Designing a minibinder against a Methanosphaera deoxynucleoside kinase

The target is a deoxynucleoside kinase from Methanosphaera, a type of enzyme that phosphorylates the nucleoside precursors of DNA.

Target sequence: MLKKKLYIVIEGCDGAGKTTMAKKIAQKLNFKYGIQCMCTNEPHTKIKQSKNNIEDIKQYAKDRLKWQQNIQTKAEIIIQDRSLYSSYVNNVQTPAEKEAWHYYNKHVIKPDIVIFLNTRPKVCVEHDMKKNDAHTLEEIKLQQRKYLEILPPSTWYMNNNTKHERGYIVDMIVDKYNQYLYMQER

The starting design is a 65-residue minibinder: MKKKTPKEKARDYVKSLYNIAKGKKEFLEGLIESFPGEGEAKYKKMIKELEKRMKELKELYDALA

Predicted complex (target, then binder):
Amino acid sequence: MLKKKLYIVIEGCDGAGKTTMAKKIAQKLNFKYGIQCMCTNEPHTKIKQSKNNIEDIKQYAKDRLKWQQNIQTKAEIIIQDRSLYSSYVNNVQTPAEKEAWHYYNKHVIKPDIVIFLNTRPKVCVEHDMKKNDAHTLEEIKLQQRKYLEILPPSTWYMNNNTKHERGYIVDMIVDKYNQYLYMQER
Amino acid sequence: MKKKTPKEKARDYVKSLYNIAKGKKEFLEGLIESFPGEGEAKYKKMIKELEKRMKELKELYDALA
Repeated sequence: MLKKKLYIVIEGCDGAGKTTMAKKIAQKLNFKYGIQCMCTNEPHTKIKQSKNNIEDIKQYAKDRLKWQQNIQTKAEIIIQDRSLYSSYVNNVQTPAEKEAWHYYNKHVIKPDIVIFLNTRPKVCVEHDMKKNDAHTLEEIKLQQRKYLEILPPSTWYMNNNTKHERGYIVDMIVDKYNQYLYMQER
Repeated sequence: MKKKTPKEKARDYVKSLYNIAKGKKEFLEGLIESFPGEGEAKYKKMIKELEKRMKELKELYDALA
């Protein structure tokens, strides 16, 4: 492997603005910094929901692992909307489901950076209502608590999806990417 | 094109770390609000640690002026 790619995921409750955040970060990296950056999302293929959370965990993990098989050839920086952490939040409720999540995701390539959009639950509900699959306020609150259970301690939490705050995040991403390039040249 | 000095870059980075810590603090405050009495002592301890970190980062930010 000649060069490590920077693998970044955007997480947040449904309606938090993950897709917009991912696109805007990728746009700035490409246009202002000239770094080859792709914006993508999970699932990478169409997956039909089932009545069984463990089966869903398995199918999303298979999709994730298949997509990651050639991750080295995709881009210098990957900004991905949702990850294995979304699978945990959406499908893990019981100890058996937690064990399944760990089992099926044990060989998943973990993100180098996790960014969590801390959008207020009421705002998430308002944004989510524009989609036919709206969540209740209580469901969004439960998602937030589930995220604390599973997100890495090093997660970057951000309150707003503003140009100013995105600027700081992008600068930190560029610093991290340059550190990888420097270490590879040694 | 603006070329920032190492000191200016360090100052911007410190501000970014402050904002990220503030973000996690607000996230934990939201959990306390959403789930009163459920895990509140743990979240409050984490918030105190973040507030200490934020104070240290603000002092460093001001020193890099």

The site on the target includes a helical stretch from Lys141 to Leu148, strand residues such as Phe116, Trp156 and Tyr157, and a helix bearing Tyr168 and Met172. The binder meets it mainly through its first helix and the following loop. All structures and binding effects described here are calculated, with none measured. Each variant is built from and compared with the reference, the best design so far. Substitutions always refer to the binder.

Asn19Phe + Phe35Glu comes out about level with the starting design in the prediction. Asn19 only grazes the target, whereas Phe19 rests against its Glu165, Tyr168, Ile169 and Met172. In the binder's loop, Glu35 gives up the phenylalanine's packing on target Lys141, Leu142 and Arg145 and forms a salt bridge with Arg145, while binder Glu38 loses its own. Gains and losses may cancel, and the reference stays.

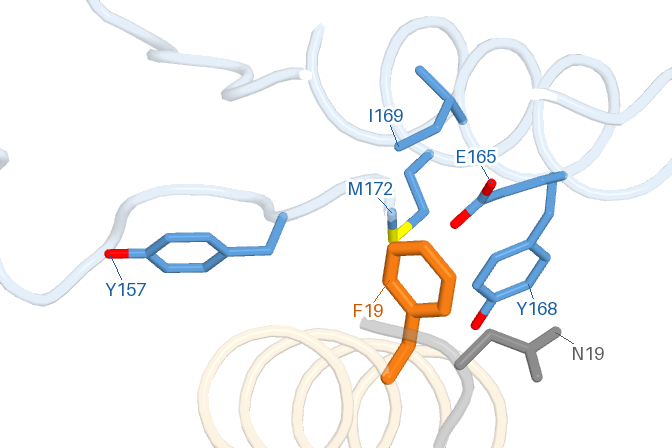
Asn19Phe beside target Tyr157, Glu165, Tyr168, Ile169 and Met172, with the old side chain gray, the new one orange and target residues blue. These views use one predicted model apiece and draw its polar contacts as dashes; the description keeps to bonds found in a majority of the models.

With Leu31Val + Glu38Asp, the prediction is essentially unchanged. The shorter Val31, on the first helix, still touches target Gln144 and Leu148 but no longer reaches Arg145. Asp38 keeps the salt bridge to that arginine, and binder Ser34 gains a hydrogen bond to target Gln144. Both substitutions preserve the side chain's character, which may explain the tolerance. Neither is kept.

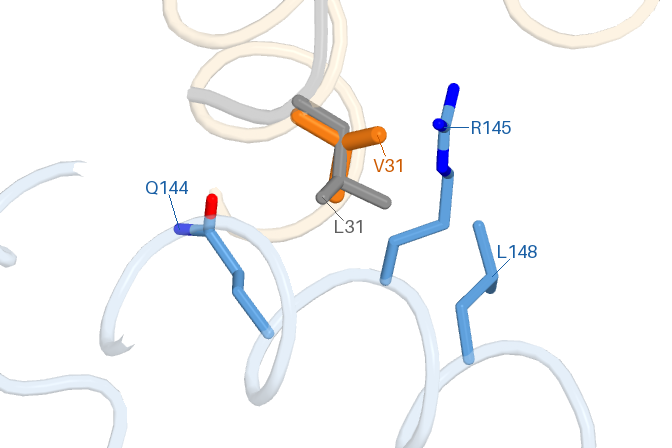
Leu31Val with target Gln144, Arg145 and Leu148.

Leu28Glu + Leu31Ser comes out far behind in the prediction. In the reference, both leucines cover target Leu148, and Leu31 also meets Gln144 and Arg145. The variant has no reliable placement on the target, so its contacts cannot be read. A charge and a small hydroxyl are plausibly poor replacements over a hydrophobic patch.

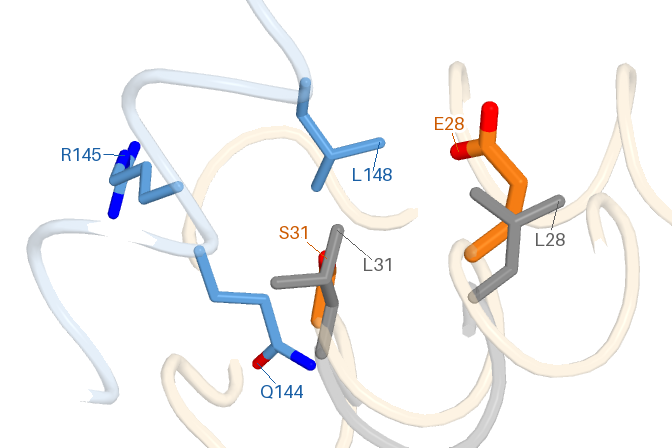
Leu31Ser and Leu28Glu with target Gln144, Arg145 and Leu148.

Gly23Asn + Phe27Asn falls far behind in the prediction, with no dependable bound pose. Gly23 only brushes the target, while Phe27 spreads across its Phe116, Asn118, Gln144, Leu148 and Tyr157. Replacing that ring with a polar amide could be costly, but the pair does not reveal which substitution is responsible.

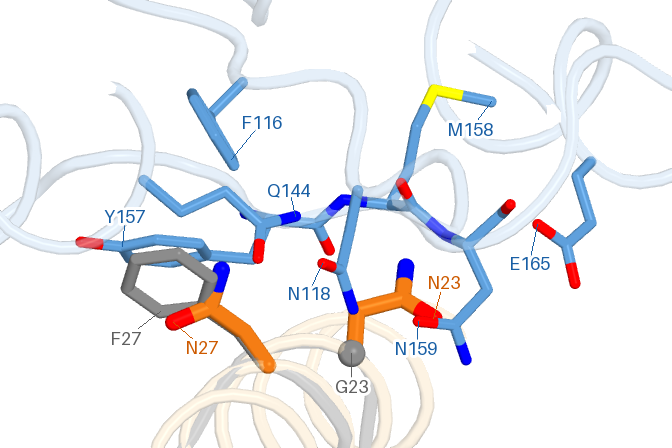
Phe27Asn and Gly23Asn, laid onto the earlier design's pose, with target Phe116, Asn118, Gln144, Tyr157, Met158, Asn159 and Glu165.

The prediction puts Tyr13Met + Phe35Leu behind the reference. On the first helix, Tyr13's faint contact with target Met172 gives way to no steady contact. Leu35 keeps Arg145 but loses Lys141 and Leu142 on the target, and the salt bridge from binder Glu38 disappears. Unlike Glu35 earlier, leucine offers no charge to make up for the missing ring, which may contribute.

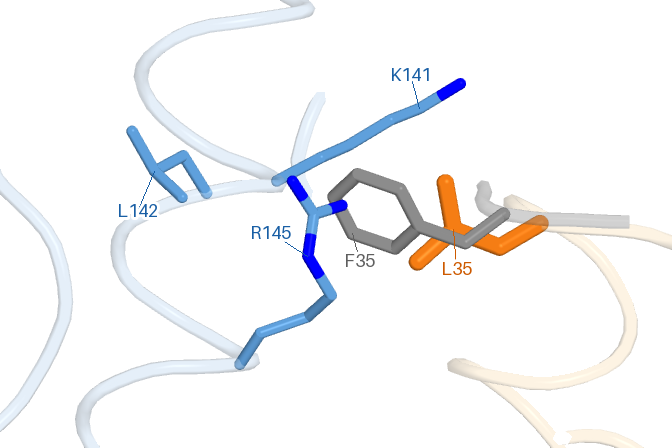
Phe35Leu with target Lys141, Leu142 and Arg145.

Ile20Thr + Phe35Leu ends up far behind in the prediction. Ile20, on the first helix, nestles against target Trp156 and Met172, but Thr20 merely skims the stretch from Pro153 to Tyr157. Leu35 again misses target Leu142, and binder Leu31 loses target Arg145. Threonine branches like isoleucine but is smaller and polar, so it probably suits these nonpolar neighbours less well.

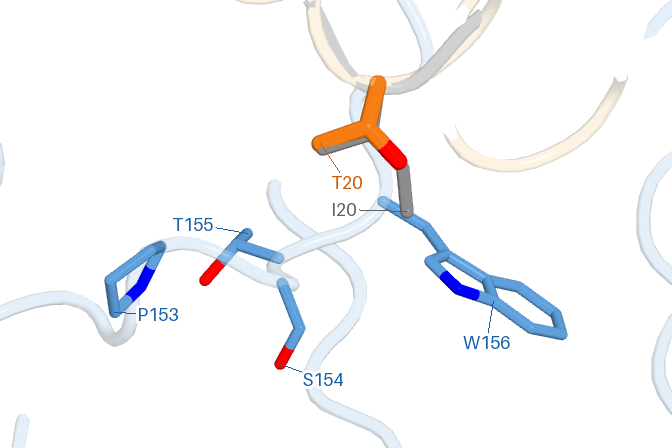
Ile20Thr with target Pro153, Ser154, Thr155 and Trp156, the old binder laid onto the new pose.

For Lys24Ile + Leu31Met, the predicted result is far behind the reference. Ile24, on the first helix, touches target Tyr157 as the lysine does, and Met31 retains the leucine's partners. Binder Leu28 comes off target Leu148, while binder Ser34 gains a hydrogen bond to target Gln144. These modest shifts do not explain so large a drop.

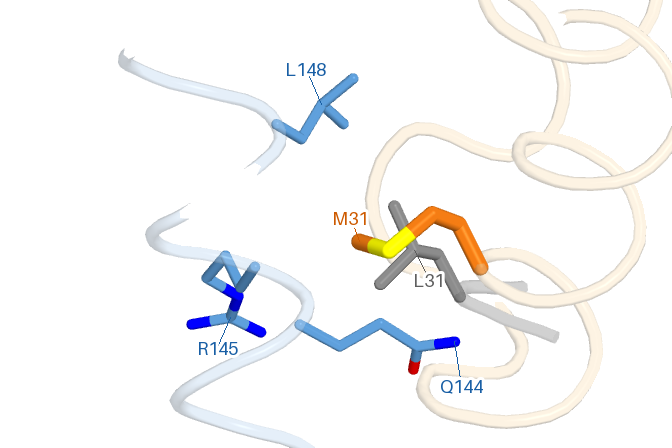
Leu31Met with target Gln144, Arg145 and Leu148.

Lys22Tyr + Phe27Thr comes out ahead in the prediction. Tyr22 lies against target Asn159, which the lysine hardly reaches, while binder Glu26 stops packing there. Thr27 keeps target Gln144 and Tyr157 but gives up the ring's packing on Phe116, Asn118 and Leu148. A large aromatic is therefore not essential at 27, and threonine's methyl group may preserve enough nonpolar contact. Credit cannot be divided, and both substitutions enter the new reference.

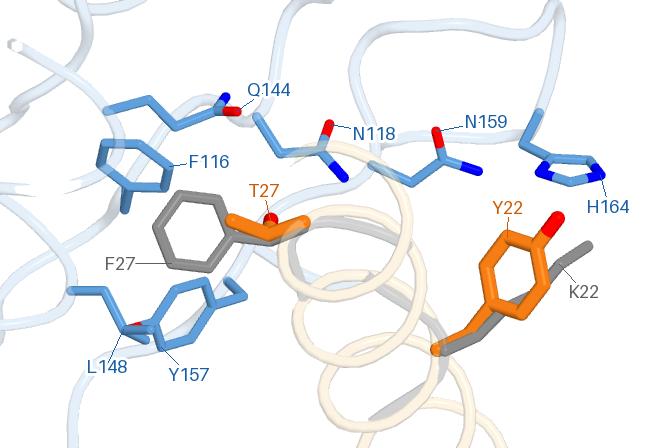
Phe27Thr and Lys22Tyr with target Phe116, Asn118, Gln144, Leu148, Tyr157, Asn159 and His164.

Glu26Gln + Phe35Leu lands far behind this reference in the prediction. Glu26, on the first helix, now makes a hydrogen bond to target Asn118 and a salt bridge with Arg120. Neutral glutamine cannot form that salt bridge, and Leu35 removes the ring from the target's Lys141, Leu142 and Arg145. No trustworthy pose emerges, and either loss could contribute.

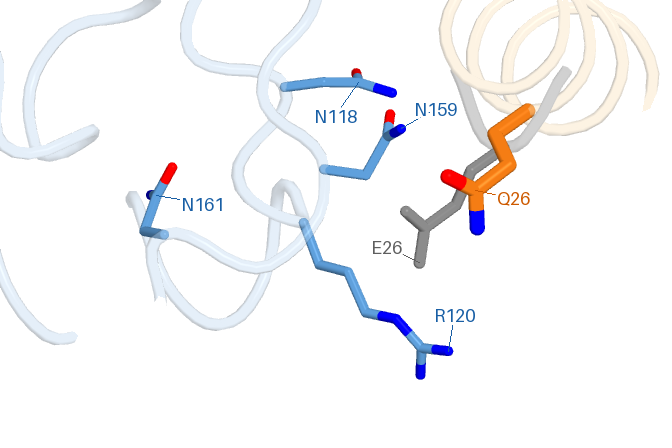
Glu26Gln with target Asn118, Arg120, Asn159 and Asn161.

Ser16Gly + Gly23Asn moves ahead in the prediction. Gly16 gives up most of the serine's contact with target Tyr168 and Met172. Asn23 keeps the glycine's backbone hydrogen bond to target Asn118, adds hydrogen bonds to Glu165 and the Tyr157 backbone, and packs along Tyr157, Met158 and Asn159. Binder Tyr13 also gains target Asp175, binder Leu17 reaches target Met172, and binder Thr27 hydrogen-bonds to target Asn118.

An amide both donates and accepts hydrogen bonds, which suits this polar patch, and glycine may let the helix settle closer. Since Asn23 fares badly alongside Asn27 in the earlier variant, its value probably depends on its surroundings. Both substitutions are carried forward in the reference.

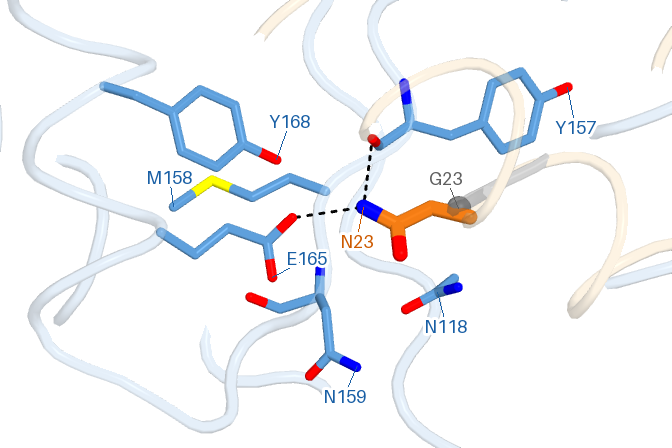
Gly23Asn with target Asn118, Tyr157, Met158, Asn159, Glu165 and Tyr168.

Tyr13Phe + Lys24Ile comes out far behind in the prediction. Phe13 still meets target Met172 and Asp175, and Ile24 still meets Tyr157, although binder Leu17 loses target Met172. The contacts explain little. Ile24 has now appeared in two large declines, so it is a suspect, perhaps because branching near the backbone fits poorly where a flexible lysine sits.

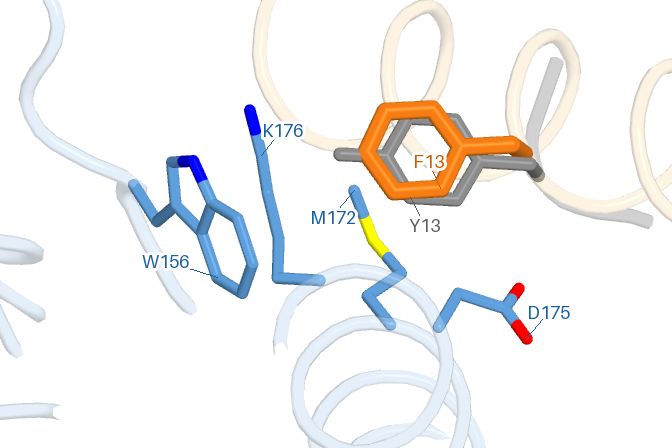
Tyr13Phe with target Trp156, Met172, Asp175 and Lys176.

In the prediction, Leu28Ala + Leu31Tyr trails the reference. Ala28 loses steady contact with target Leu148, and Tyr31 keeps Arg145 and Leu148 but loses Gln144. Earlier along the helix, binder Asp12 and Lys15 pick up target Tyr168, while binder Asn19 shifts from it to Glu165. The bulkier ring apparently does not compensate for the loss of the paired leucines.

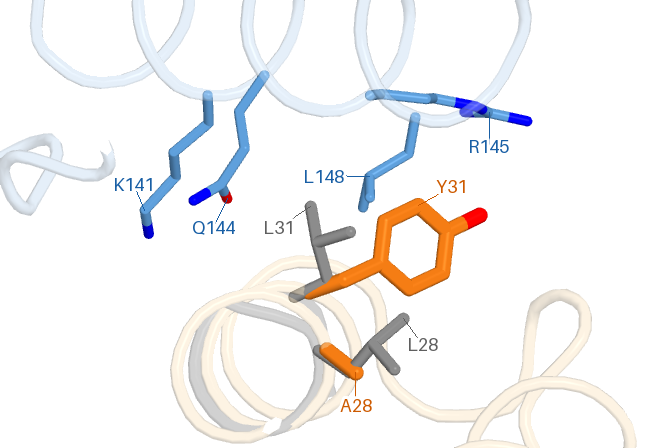
Leu31Tyr and Leu28Ala with target Lys141, Gln144, Arg145 and Leu148.

Asn19Val + Ser34Asn makes little difference to the prediction. Val19 touches target Glu165 instead of Tyr168, and Asn34 rests on target Lys141 just as the serine does. Binder Lys15 gains packing and a hydrogen bond at target Tyr168, while binder Asn23 and Tyr43 lose their packing on target Asn159 and Leu148, respectively. The exchanges seem to balance, and the reference stands.

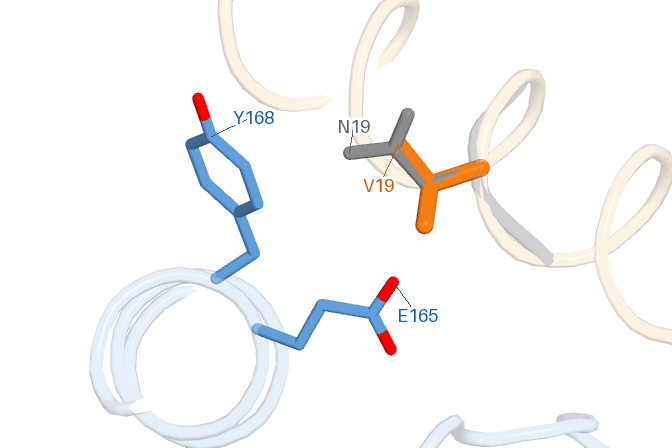
Asn19Val with target Glu165 and Tyr168.

Lys24Gln + Phe35Leu drops far behind in the prediction, without a credible bound arrangement. In the reference, Lys24 lies along target Tyr157 and Phe35 covers target Lys141, Leu142 and Arg145. Glutamine shortens the first side chain and removes its charge. However, Leu35 has accompanied a decline every time, so glutamine cannot be singled out.

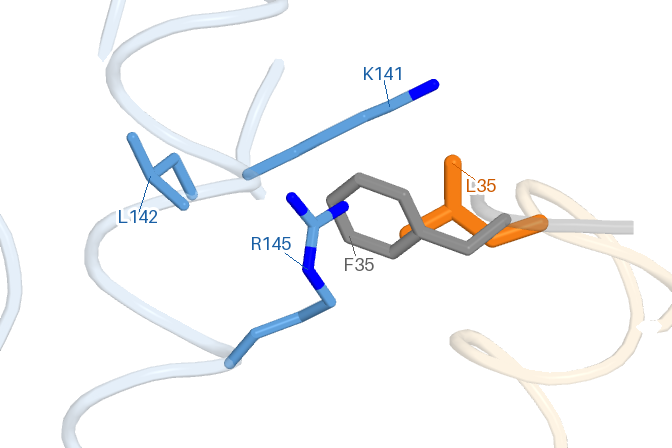
Phe35Leu with target Lys141, Leu142 and Arg145.

Tyr13Phe + Lys24Phe comes out behind in the prediction. Phe13 shifts from target Met172 and Asp175 to Tyr168. Phe24 keeps target Tyr157 and adds Leu148, but binder Thr27 and Leu28 lose those respective partners, as though the ring displaces them. Binder Asn19 also leaves target Tyr168. With Phe13 present, phenylalanine at 24 appears less costly than isoleucine.

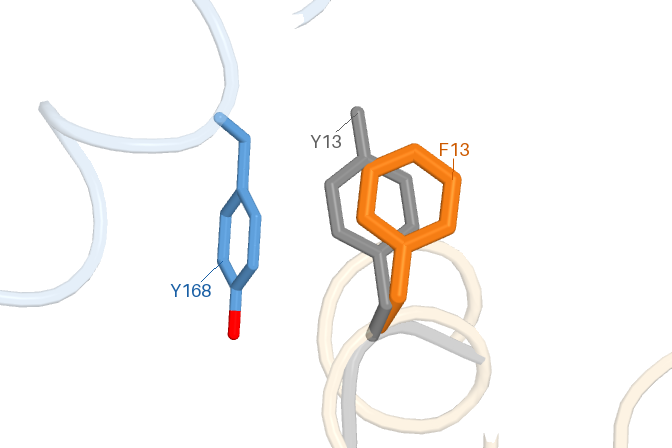
Tyr13Phe with target Tyr168, the old binder laid onto the new pose.

The prediction places Thr27Leu + Phe35Tyr behind the reference. Leu27 packs against target Asn118, Gln144 and Tyr157 but lacks the threonine's hydrogen bond to Asn118, and binder Asn23 loses its backbone bond there too. Binder Asn23 and Glu26 instead hydrogen-bond to target Asn159. Tyr35 gains a hydrogen bond to target Glu138 but leaves Leu142. The new polar contacts may be worth less than those they replace.

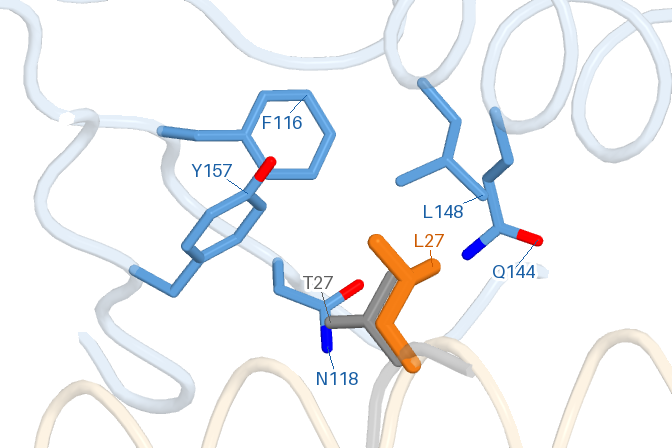
Thr27Leu with target Phe116, Asn118, Gln144, Leu148 and Tyr157.

The best design overall carries Ser16Gly + Lys22Tyr + Gly23Asn + Phe27Thr. It comes out far ahead of the start in the prediction, with a confidently modelled interface.

Final sequence: MKKKTPKEKARDYVKGLYNIAYNKKETLEGLIESFPGEGEAKYKKMIKELEKRMKELKELYDALA

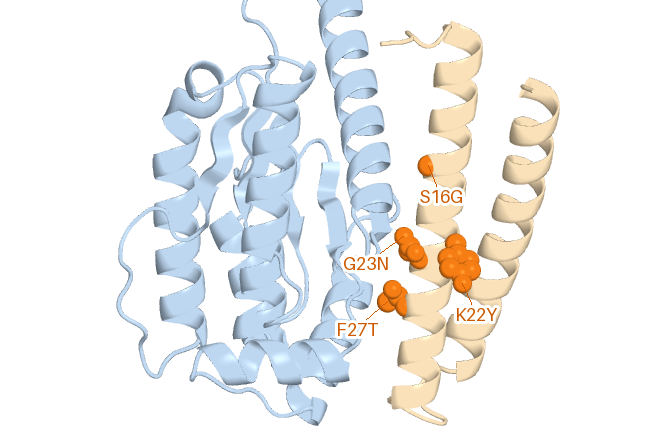
The whole final complex, with the target pale blue, the binder pale orange and side chains that differ from the start as orange spheres.

For this target, the predictions favor a helix with a polar centre flanked by hydrophobic packing. At the centre, binder Asn23 and Thr27 form hydrogen bonds around target Asn118, Tyr157 and Glu165, in a design that also has Gly16 and Tyr22. On one side, binder Tyr13, Leu17 and Ile20 cover target Met172, with Ile20 reaching Trp156. On the other, aliphatic side chains at binder positions 28 and 31 cover target Leu148, Phe35 spans target Lys141, Leu142 and Arg145, and an acid at 38 pairs with that arginine. Lysine at 24 and glutamate at 26 are best retained, while positions 19 and 34 appear more permissive.

The predictions disfavor variants with leucine at 35, isoleucine at 24, threonine at 20, asparagine or leucine at 27, or polar residues at both 28 and 31. Because every substitution is tested with a partner, these are preferences inferred from combinations.